# Design review: a minibinder against a Bacteroidota ATPase

## The starting design and how it sits

The target is an ATPase from Bacteroidota, and the sequence used here may be a single domain of it. All structures and outcomes in this review are computed rather than measured, so every effect on binding should be read as a prediction.

Target sequence: MENKFKYTAEFEINASSKMIFPYLSTALGLKTWFADKVISEDEKRYDFIWDGRLQKAKKVAQKNNQYVKFEFAPEETETQKNNSYLEFSLQENEITQTSFLKVVDYSDTDSNDLQNMWKGLIENLREKVGA

Starting binder, 88 residues: MTIEEKREALIQGLAEVHNRLFGSPDDDDPITAEDIRNHFKLDILDAMIARIEEKTGGAAASLERYVAGDMTAEEYFELLKEAKRDAQ

In silico complex, binder last:
């Protein structure tokens, strides 16, 4: 039996959504913090590489400065009907000029380390985006 | 050059390269100098200026080389990222 798990978390980032969003939505931006390599020639189809392992994805929705969603191609052994996906949403506090980043990570991973993994990734993102 | 002029060169460089590398032709809301000023603390900008001066002819010269095509957008972005990393 194959199970998918939905991880959801919110992170505060001291930057405007306009400054953050390219790091969430482009291959060049994503490769600075999210994966070892990110390759895309059309910003629609993506090769994400972690530890030499390739995962193919498509950008299936985008609203500039607000939202982006990636769906991952199923693996050959996968019997689950719904594909894994990754969703980033930004909401900016105009008074403080900070943003809340909501991450939704729907995948086969059920790991006590998932929160620690995302915390580490978001710290990398903060370093790349931040002053 | 004054420190204010150096800051302006760096700010313009940050906005220009960000728009070149990340910009969308369909989006008419590019990163502005004001967006950069609101984003970076002055002490970080000043530290970046110092690092760029150590590595090159300075923030204005680096921007001029990039604008002239003597440095690619990717090379200029990497110079700026390295300067920021070292400034922290």
């Amino acid at each position: 039996m194959e199970n998918k798990f939905k991880y959801t978390a919110e992170f505060e980032i001291n930057a405007s959504s306009k400054m953050i969003f390219p790091y969430l939505s482009t291959a060049l931006g994503l490769k600075t913090w999210f994966a070892d390599k990110v390759i895309s020639e059309d910003e629609k189809r993506y090769d994400f590489i972690w530890d030499g392992r390739l995962q193919k994805a498509k950008k299936v929705a985008q609203k500039n400065n607000q939202y982006v969603k990636f769906e991952f191609a199923p693996e050959e052994t996968e019997t689950q009907k719904n594909n894994s996906y990754l969703e980033f949403s930004l909401q900016e506090n105009e008074i403080t000029q900070t943003s809340f980043l909501k991450v939704v990570d729907y995948s086969d991973t059920d790991s006590n380390d998932l929160q620690n993994m995302w915390k580490g990734l978001i710290e990398n993102l903060r370093e790349k985006v931040g002053a | 050059m004054t420190i204010e002029e150096k800051r302006e060169a760096l700010i313009q460089g940050l906005a220009e390269v960000h728009n070149r590398l990340f910009g969308s032709p369909d989006d008419d809301d590019p990163i502005t100098a004001e967006d950069i000023r609101n984003h970076f603390k002055l002490d970080i900008l000043d530290a970046m200026i110092a690092r760029i001066e150590e590595k090159t002819g300075g923030a204005a010269a680096s921007l001029e080389r990039y604008v002239a095509g003597d440095m690619t957008a990717e090379e200029y972005f990497e110079l700026l990222k390295e300067a920021k990393r070292d400034a922290q």

The binder's first helix sets H18 against target P22, L21 against target L28, and F22 across target P22, T26 and L28. The following loop and the second helix surround target K18. Binder D29 and D35 form salt bridges with this lysine, the backbone of P30 hydrogen bonds to it, and I31 and D35 lie against it.

Further along the second helix, binder I36 touches target M19. Binder H39 fits among target A15, M19 and V129 and hydrogen bonds to the V129 backbone. At the target's C-terminus, binder F40 and I44 rest on target A131, binder K84 hydrogen bonds to the backbone of target K128 and G130, and binder Q88 to that of target A131.

Each trial makes one change to the reference, meaning the best design so far, which is initially the starting design.

## The fifth and first helices

Trial 1 changes K to E at position 81, in the binder's fifth helix, where the lysine only grazes target T32. The charge reversal is predicted to be harmless but brings no clear gain, and the reference stays. E81 lies against target Y23 and hydrogen bonds to it, while binder F77 reaches target L28. Binder K84 also bonds to target Y23 but gives up its bond to target G130, so gains and losses may roughly cancel.

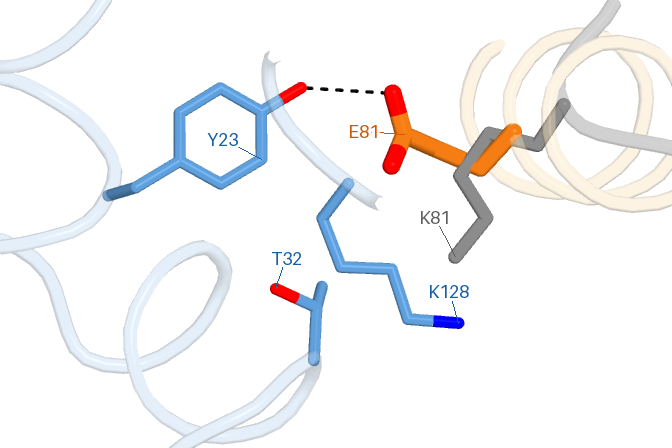
K to E at position 81 with target Y23, T32 and K128, showing the old side chain in gray, the new one in orange and target residues in blue. Dashes in these pictures mark polar contacts in a single prediction; only those that persist from model to model count as bonds in the text.

Trial 2 changes H to F at position 18, a first-helix residue that rests on target P22. Predicted affinity is about the same, and the change is not kept. The phenylalanine contacts target M19 and Y23 instead, which suggests an exchange of one packing arrangement for another of similar worth.

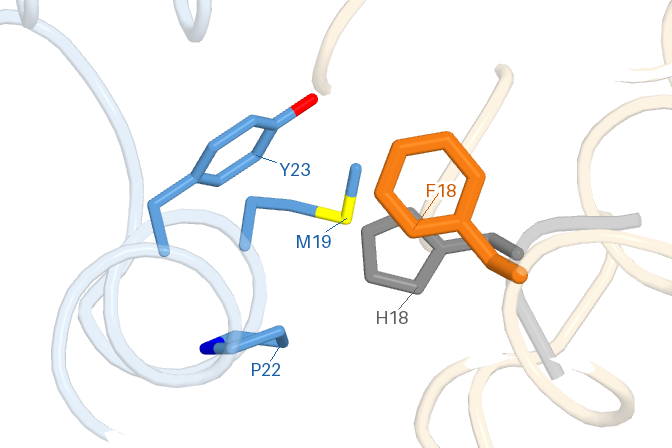
H to F at position 18, with target M19, P22 and Y23.

## The end of the second helix and the loop beyond

Trial 3 changes H to Q at position 39, where the histidine touches target A15, M19 and V129 and bonds to the V129 backbone. The modelled interface deteriorates sharply. Glutamine keeps the contact with target A15 and bonds to the backbone of target N14, but loses M19 and V129. A flexible amide can probably find a hydrogen bond without replacing a flat ring that packs and bonds at once.

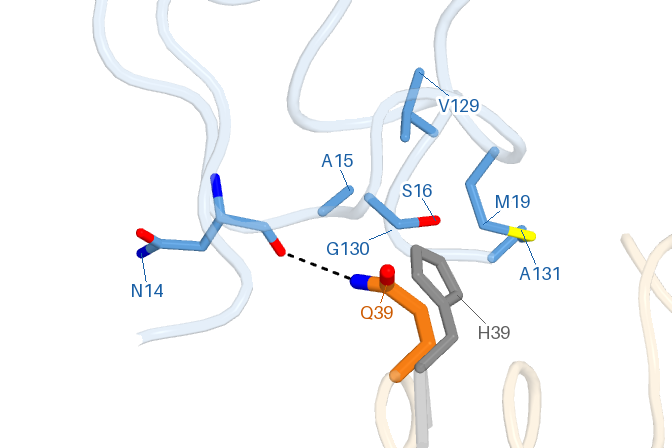
H to Q at position 39, with target residues including N14, A15, M19 and V129.

Trial 4 changes K to R at position 41, a loop residue in faint contact with target A131. The variant performs on a par with the reference in silico and is set aside. Arginine reaches target A131 just as faintly, as might be expected of a similar positive side chain at the edge of the interface.

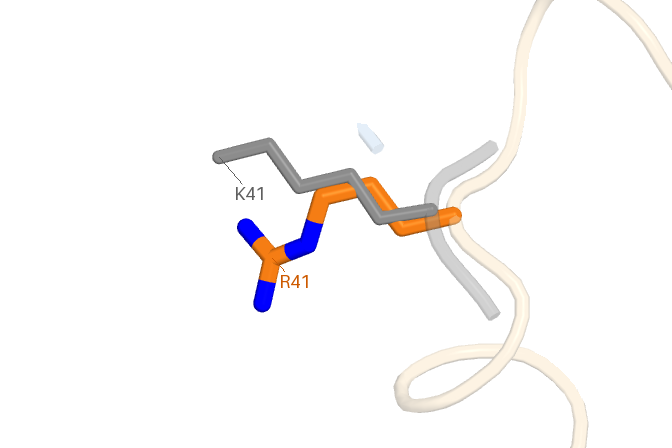
K to R at position 41, with no target residue close enough to be drawn.

## The first helix and the loop beside target K18

Trial 5 changes H to L at position 18, again replacing the histidine that lies on target P22. The modelled interface holds about level, and histidine stays. Leucine only brushes target M19, and binder I31 loses its contact with target K18. Since histidine, phenylalanine and leucine fare alike, the exact side chain here appears to matter little.

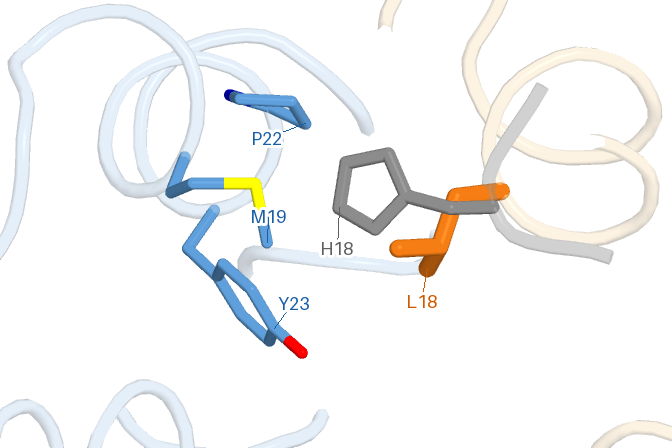
H to L at position 18, with target M19, P22 and Y23.

Trial 6 changes P to D at position 30, whose backbone hydrogen bonds to target K18. Predicted affinity decreases. That bond survives, but binder D29 loses its salt bridge to target K18 and binder I36 parts from target M19. Proline restricts backbone motion and may hold the loop in a shape that presents D29. Another carboxylate in an already acidic stretch could also distort the loop through repulsion.

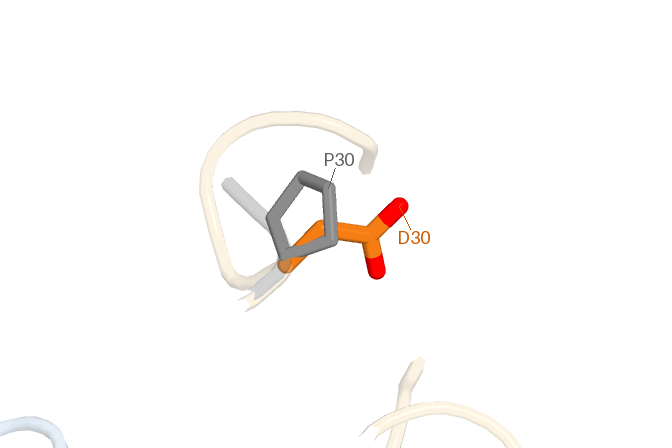
P to D at position 30, with no target residue near enough to appear.

Trial 7 changes D to E at position 28, in the same loop but without a stable target contact. The change is predicted to be harmless, though it does not displace the reference. Glutamate finds no lasting partner either, so the extra length seems to add nothing.

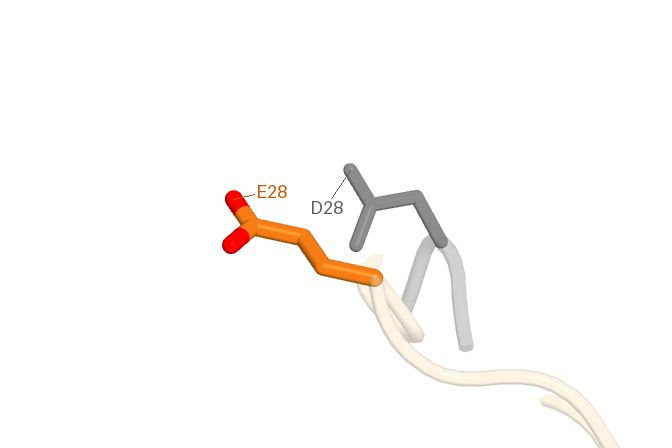
D to E at position 28, with no target residue within drawing distance.

## Around target M19 and the C-terminus

Trial 8 changes F to W at position 40, the loop residue lying against target A131. This variant underperforms the reference in silico. Tryptophan loses that contact and only skims target M19, while binder K84 loses its bond to the backbone of target K128. The larger ring probably fits poorly beside the target's tail and disturbs its neighbours.

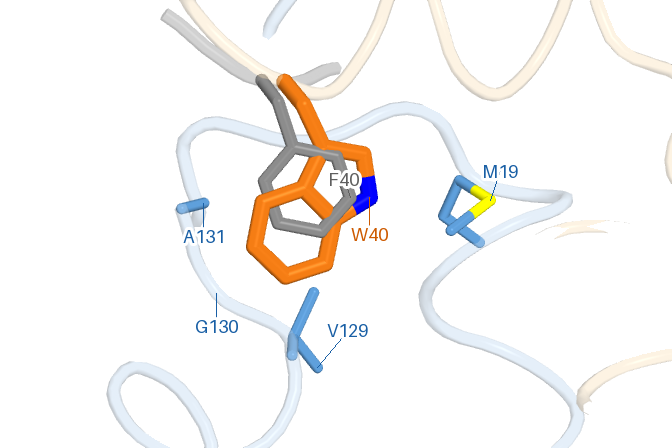
F to W at position 40, with target M19, V129, G130 and A131.

Trial 9 changes I to M at position 31, a loop residue packed against target K18. Predicted affinity hardly moves, and isoleucine is retained. Methionine touches both target K18 and M19, but binder I36 loses M19. The longer chain may simply take over a contact that a neighbour was supplying.

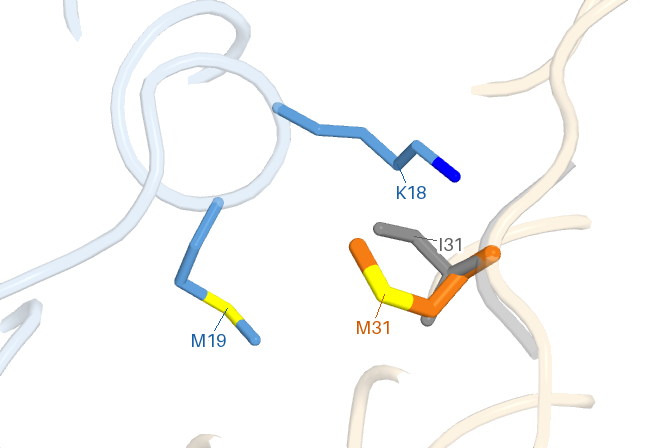
I to M at position 31, with target K18 and M19.

Trial 10 changes R to H at position 85, a fifth-helix residue with no persistent target contact. The modelled interface is neither better nor worse, so the reference stands. Histidine makes only glancing contact with target E127, consistent with a peripheral position.

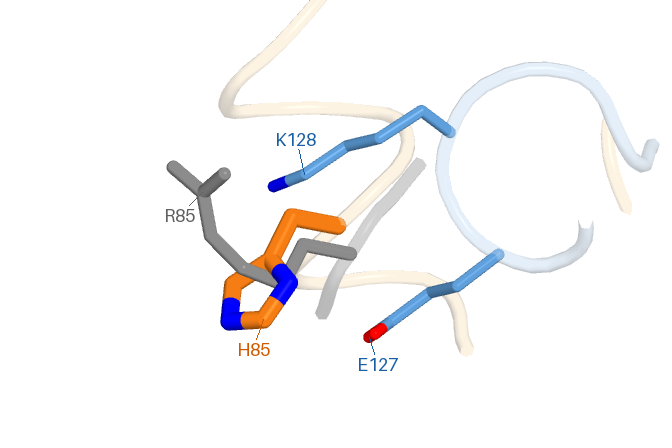
R to H at position 85, with target E127 and K128.

## The first helix at target L28

Trial 11 changes L to G at position 21, where the leucine meets target L28. The change is predicted to be harmful. Glycine scarcely reaches target L28, and although binder F22 gains target Y23, binder F40 loses target A131 and binder K84 its bond to target G130. Lost hydrophobic packing is a likely cause, and glycine's flexibility may also loosen the helix.

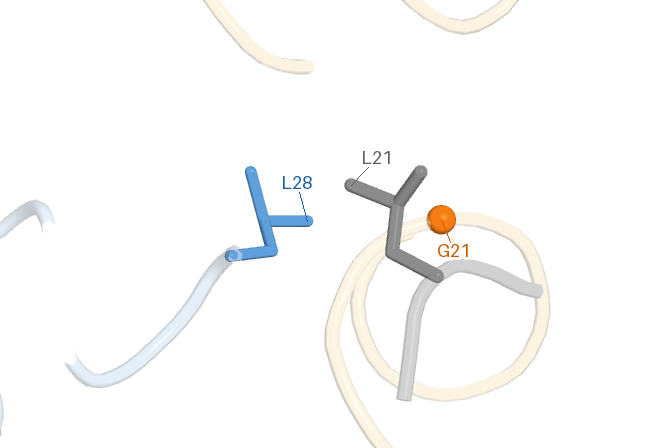
L to G at position 21, with target L28.

## The face of the second helix

Trial 12 changes H to V at position 39, replacing the ring that sits among target A15, M19 and V129 and bonds to the V129 backbone. Predicted affinity decreases greatly. Valine touches target A15, M19 and G130 and makes a backbone hydrogen bond with target A131. New bonds appear elsewhere too, though binder F40 and K84 lose contacts with the target's tail. Both glutamine and valine forfeit the packing and hydrogen bond at target V129, which points to these as interactions that others do not readily replace.

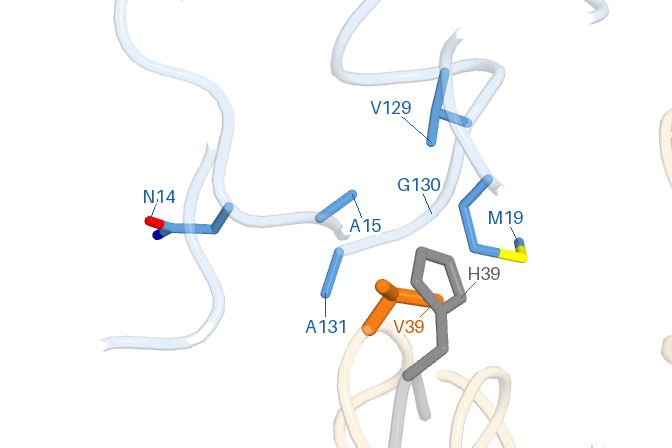
H to V at position 39, with target residues including A15, M19, V129, G130 and A131.

Trial 13 changes D to W at position 35, where the aspartate lies against target K18 and forms a salt bridge with it. The variant underperforms by a wide margin in silico. The binder cannot be placed reliably on the target, so there are no new contacts to interpret. Loss of the charge pair and the added bulk are both plausible causes.

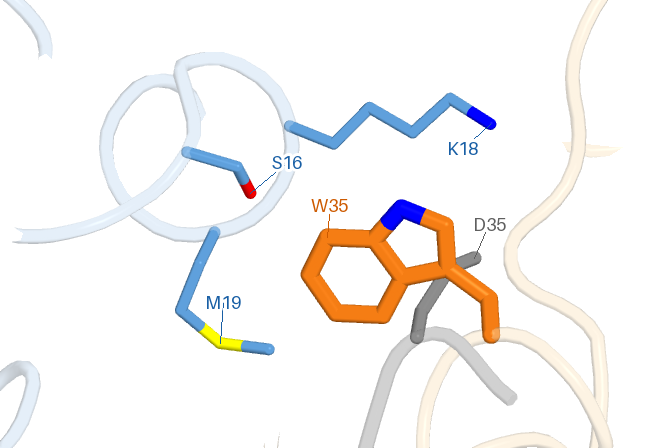
D to W at position 35, with target S16, K18 and M19.

Trial 14 changes D to Y at position 35, replacing the same salt-bridge partner of target K18. This is predicted to be very harmful. Tyrosine hydrogen bonds to target S16 and lies against S16 and M19, but the binder shifts. Binder P30 loses its bond to target K18, and binder I36 and H39 both leave target M19. Taken together, the two aromatic variants suggest that this site needs a small acidic residue, although they do not separate size from charge.

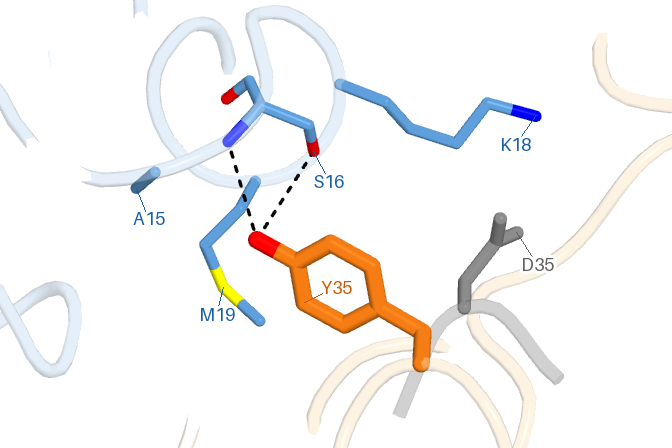
D to Y at position 35, with target A15, S16, K18 and M19.

## Target K18 and Y23

Trial 15 changes I to Y at position 31, where isoleucine rests against target K18. The modelled interface improves, and this design becomes the reference. Tyrosine packs against target K18 and M19 and hydrogen bonds to the K18 backbone. Elsewhere, binder H18 gains target M19, binder F77 gains target L28 and binder K81 bonds to target Y23, while binder I36 loses target M19. Methionine reaches the same two target residues without benefit, so the gain probably comes from the ring, its hydrogen bond or the accompanying adjustments.

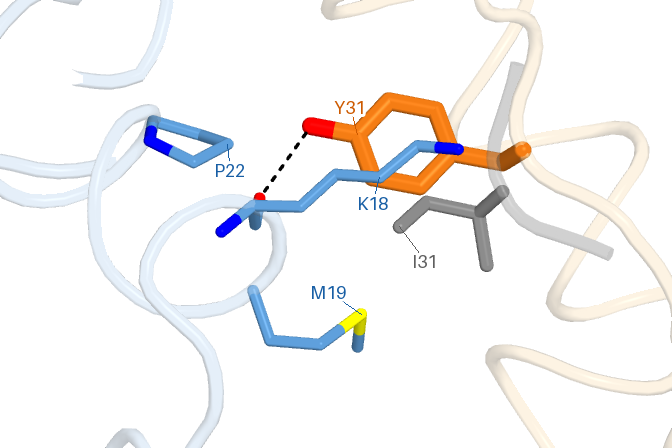
I to Y at position 31, with target K18, M19 and P22.

Trial 16 changes K to E at position 81 in the reference that carries Y31. Here the lysine touches and hydrogen bonds to target Y23 and also bonds to the backbone of target K128. Predicted affinity increases, and the change is kept. Glutamate retains a hydrogen bond to target Y23. Binder E78 now touches target L28 and forms a salt bridge with target K31, and binder K41 makes a backbone bond with target A131. Binder L21 loses target L28, and binder K84 its bond to target G130. The benefit may therefore come from how the surrounding residues settle. The same change is neutral in trial 1, so its value appears to depend on binder Y31.

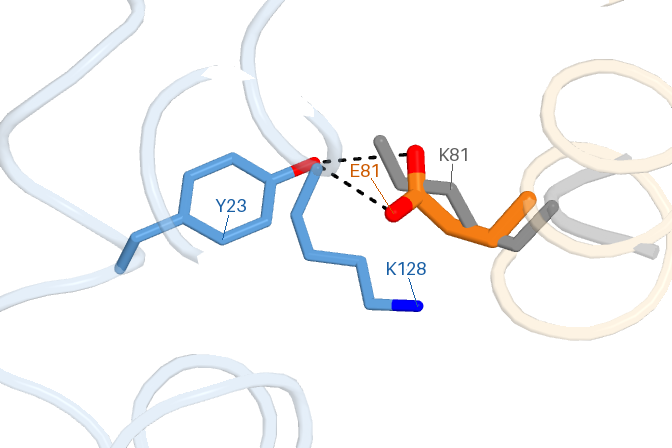
K to E at position 81, with target Y23 and K128.

## The interface as a whole

The best design carries I to Y at position 31 and K to E at position 81. It far outperforms the starting design in silico, and its interface is modelled with confidence.

Final binder: MTIEEKREALIQGLAEVHNRLFGSPDDDDPYTAEDIRNHFKLDILDAMIARIEEKTGGAAASLERYVAGDMTAEEYFELLEEAKRDAQ

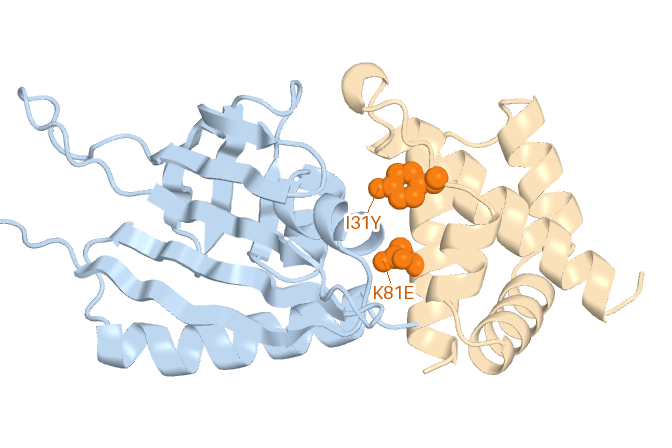
The whole final complex, with the target in pale blue, the binder in pale orange and the side chains that differ from the start as orange spheres.

The predictions favor a binder that holds target K18 and M19 together with the target's C-terminal backbone. Around target K18, this means acidic side chains at binder positions 29 and 35, proline at 30, and a tyrosine at 31 that both packs and hydrogen bonds. Histidine at 39 links target M19 to V129, while phenylalanine at 40 suits target A131. Binder K41, I44, K84 and Q88 add contacts along that tail.

On the neighbouring patch, the modelled binder covers target P22, T26 and L28 with F22, supported at L28 by F77, and pairs E78 with target K31, though none of these three binder positions is tested directly. Glutamate at 81, facing target Y23, is favored once Y31 is present, so a neutral change can merit another trial after the reference changes.

Binder positions 18, 28, 41 and 85 tolerate the substitutions tried, with no predicted gain. The predictions argue against bulky aromatics at 35, glutamine or valine at 39, tryptophan at 40, aspartate at 30 and glycine at 21. Above all, they disfavor trading the salt bridges to target K18 or the histidine's hold on target V129 for new contacts elsewhere.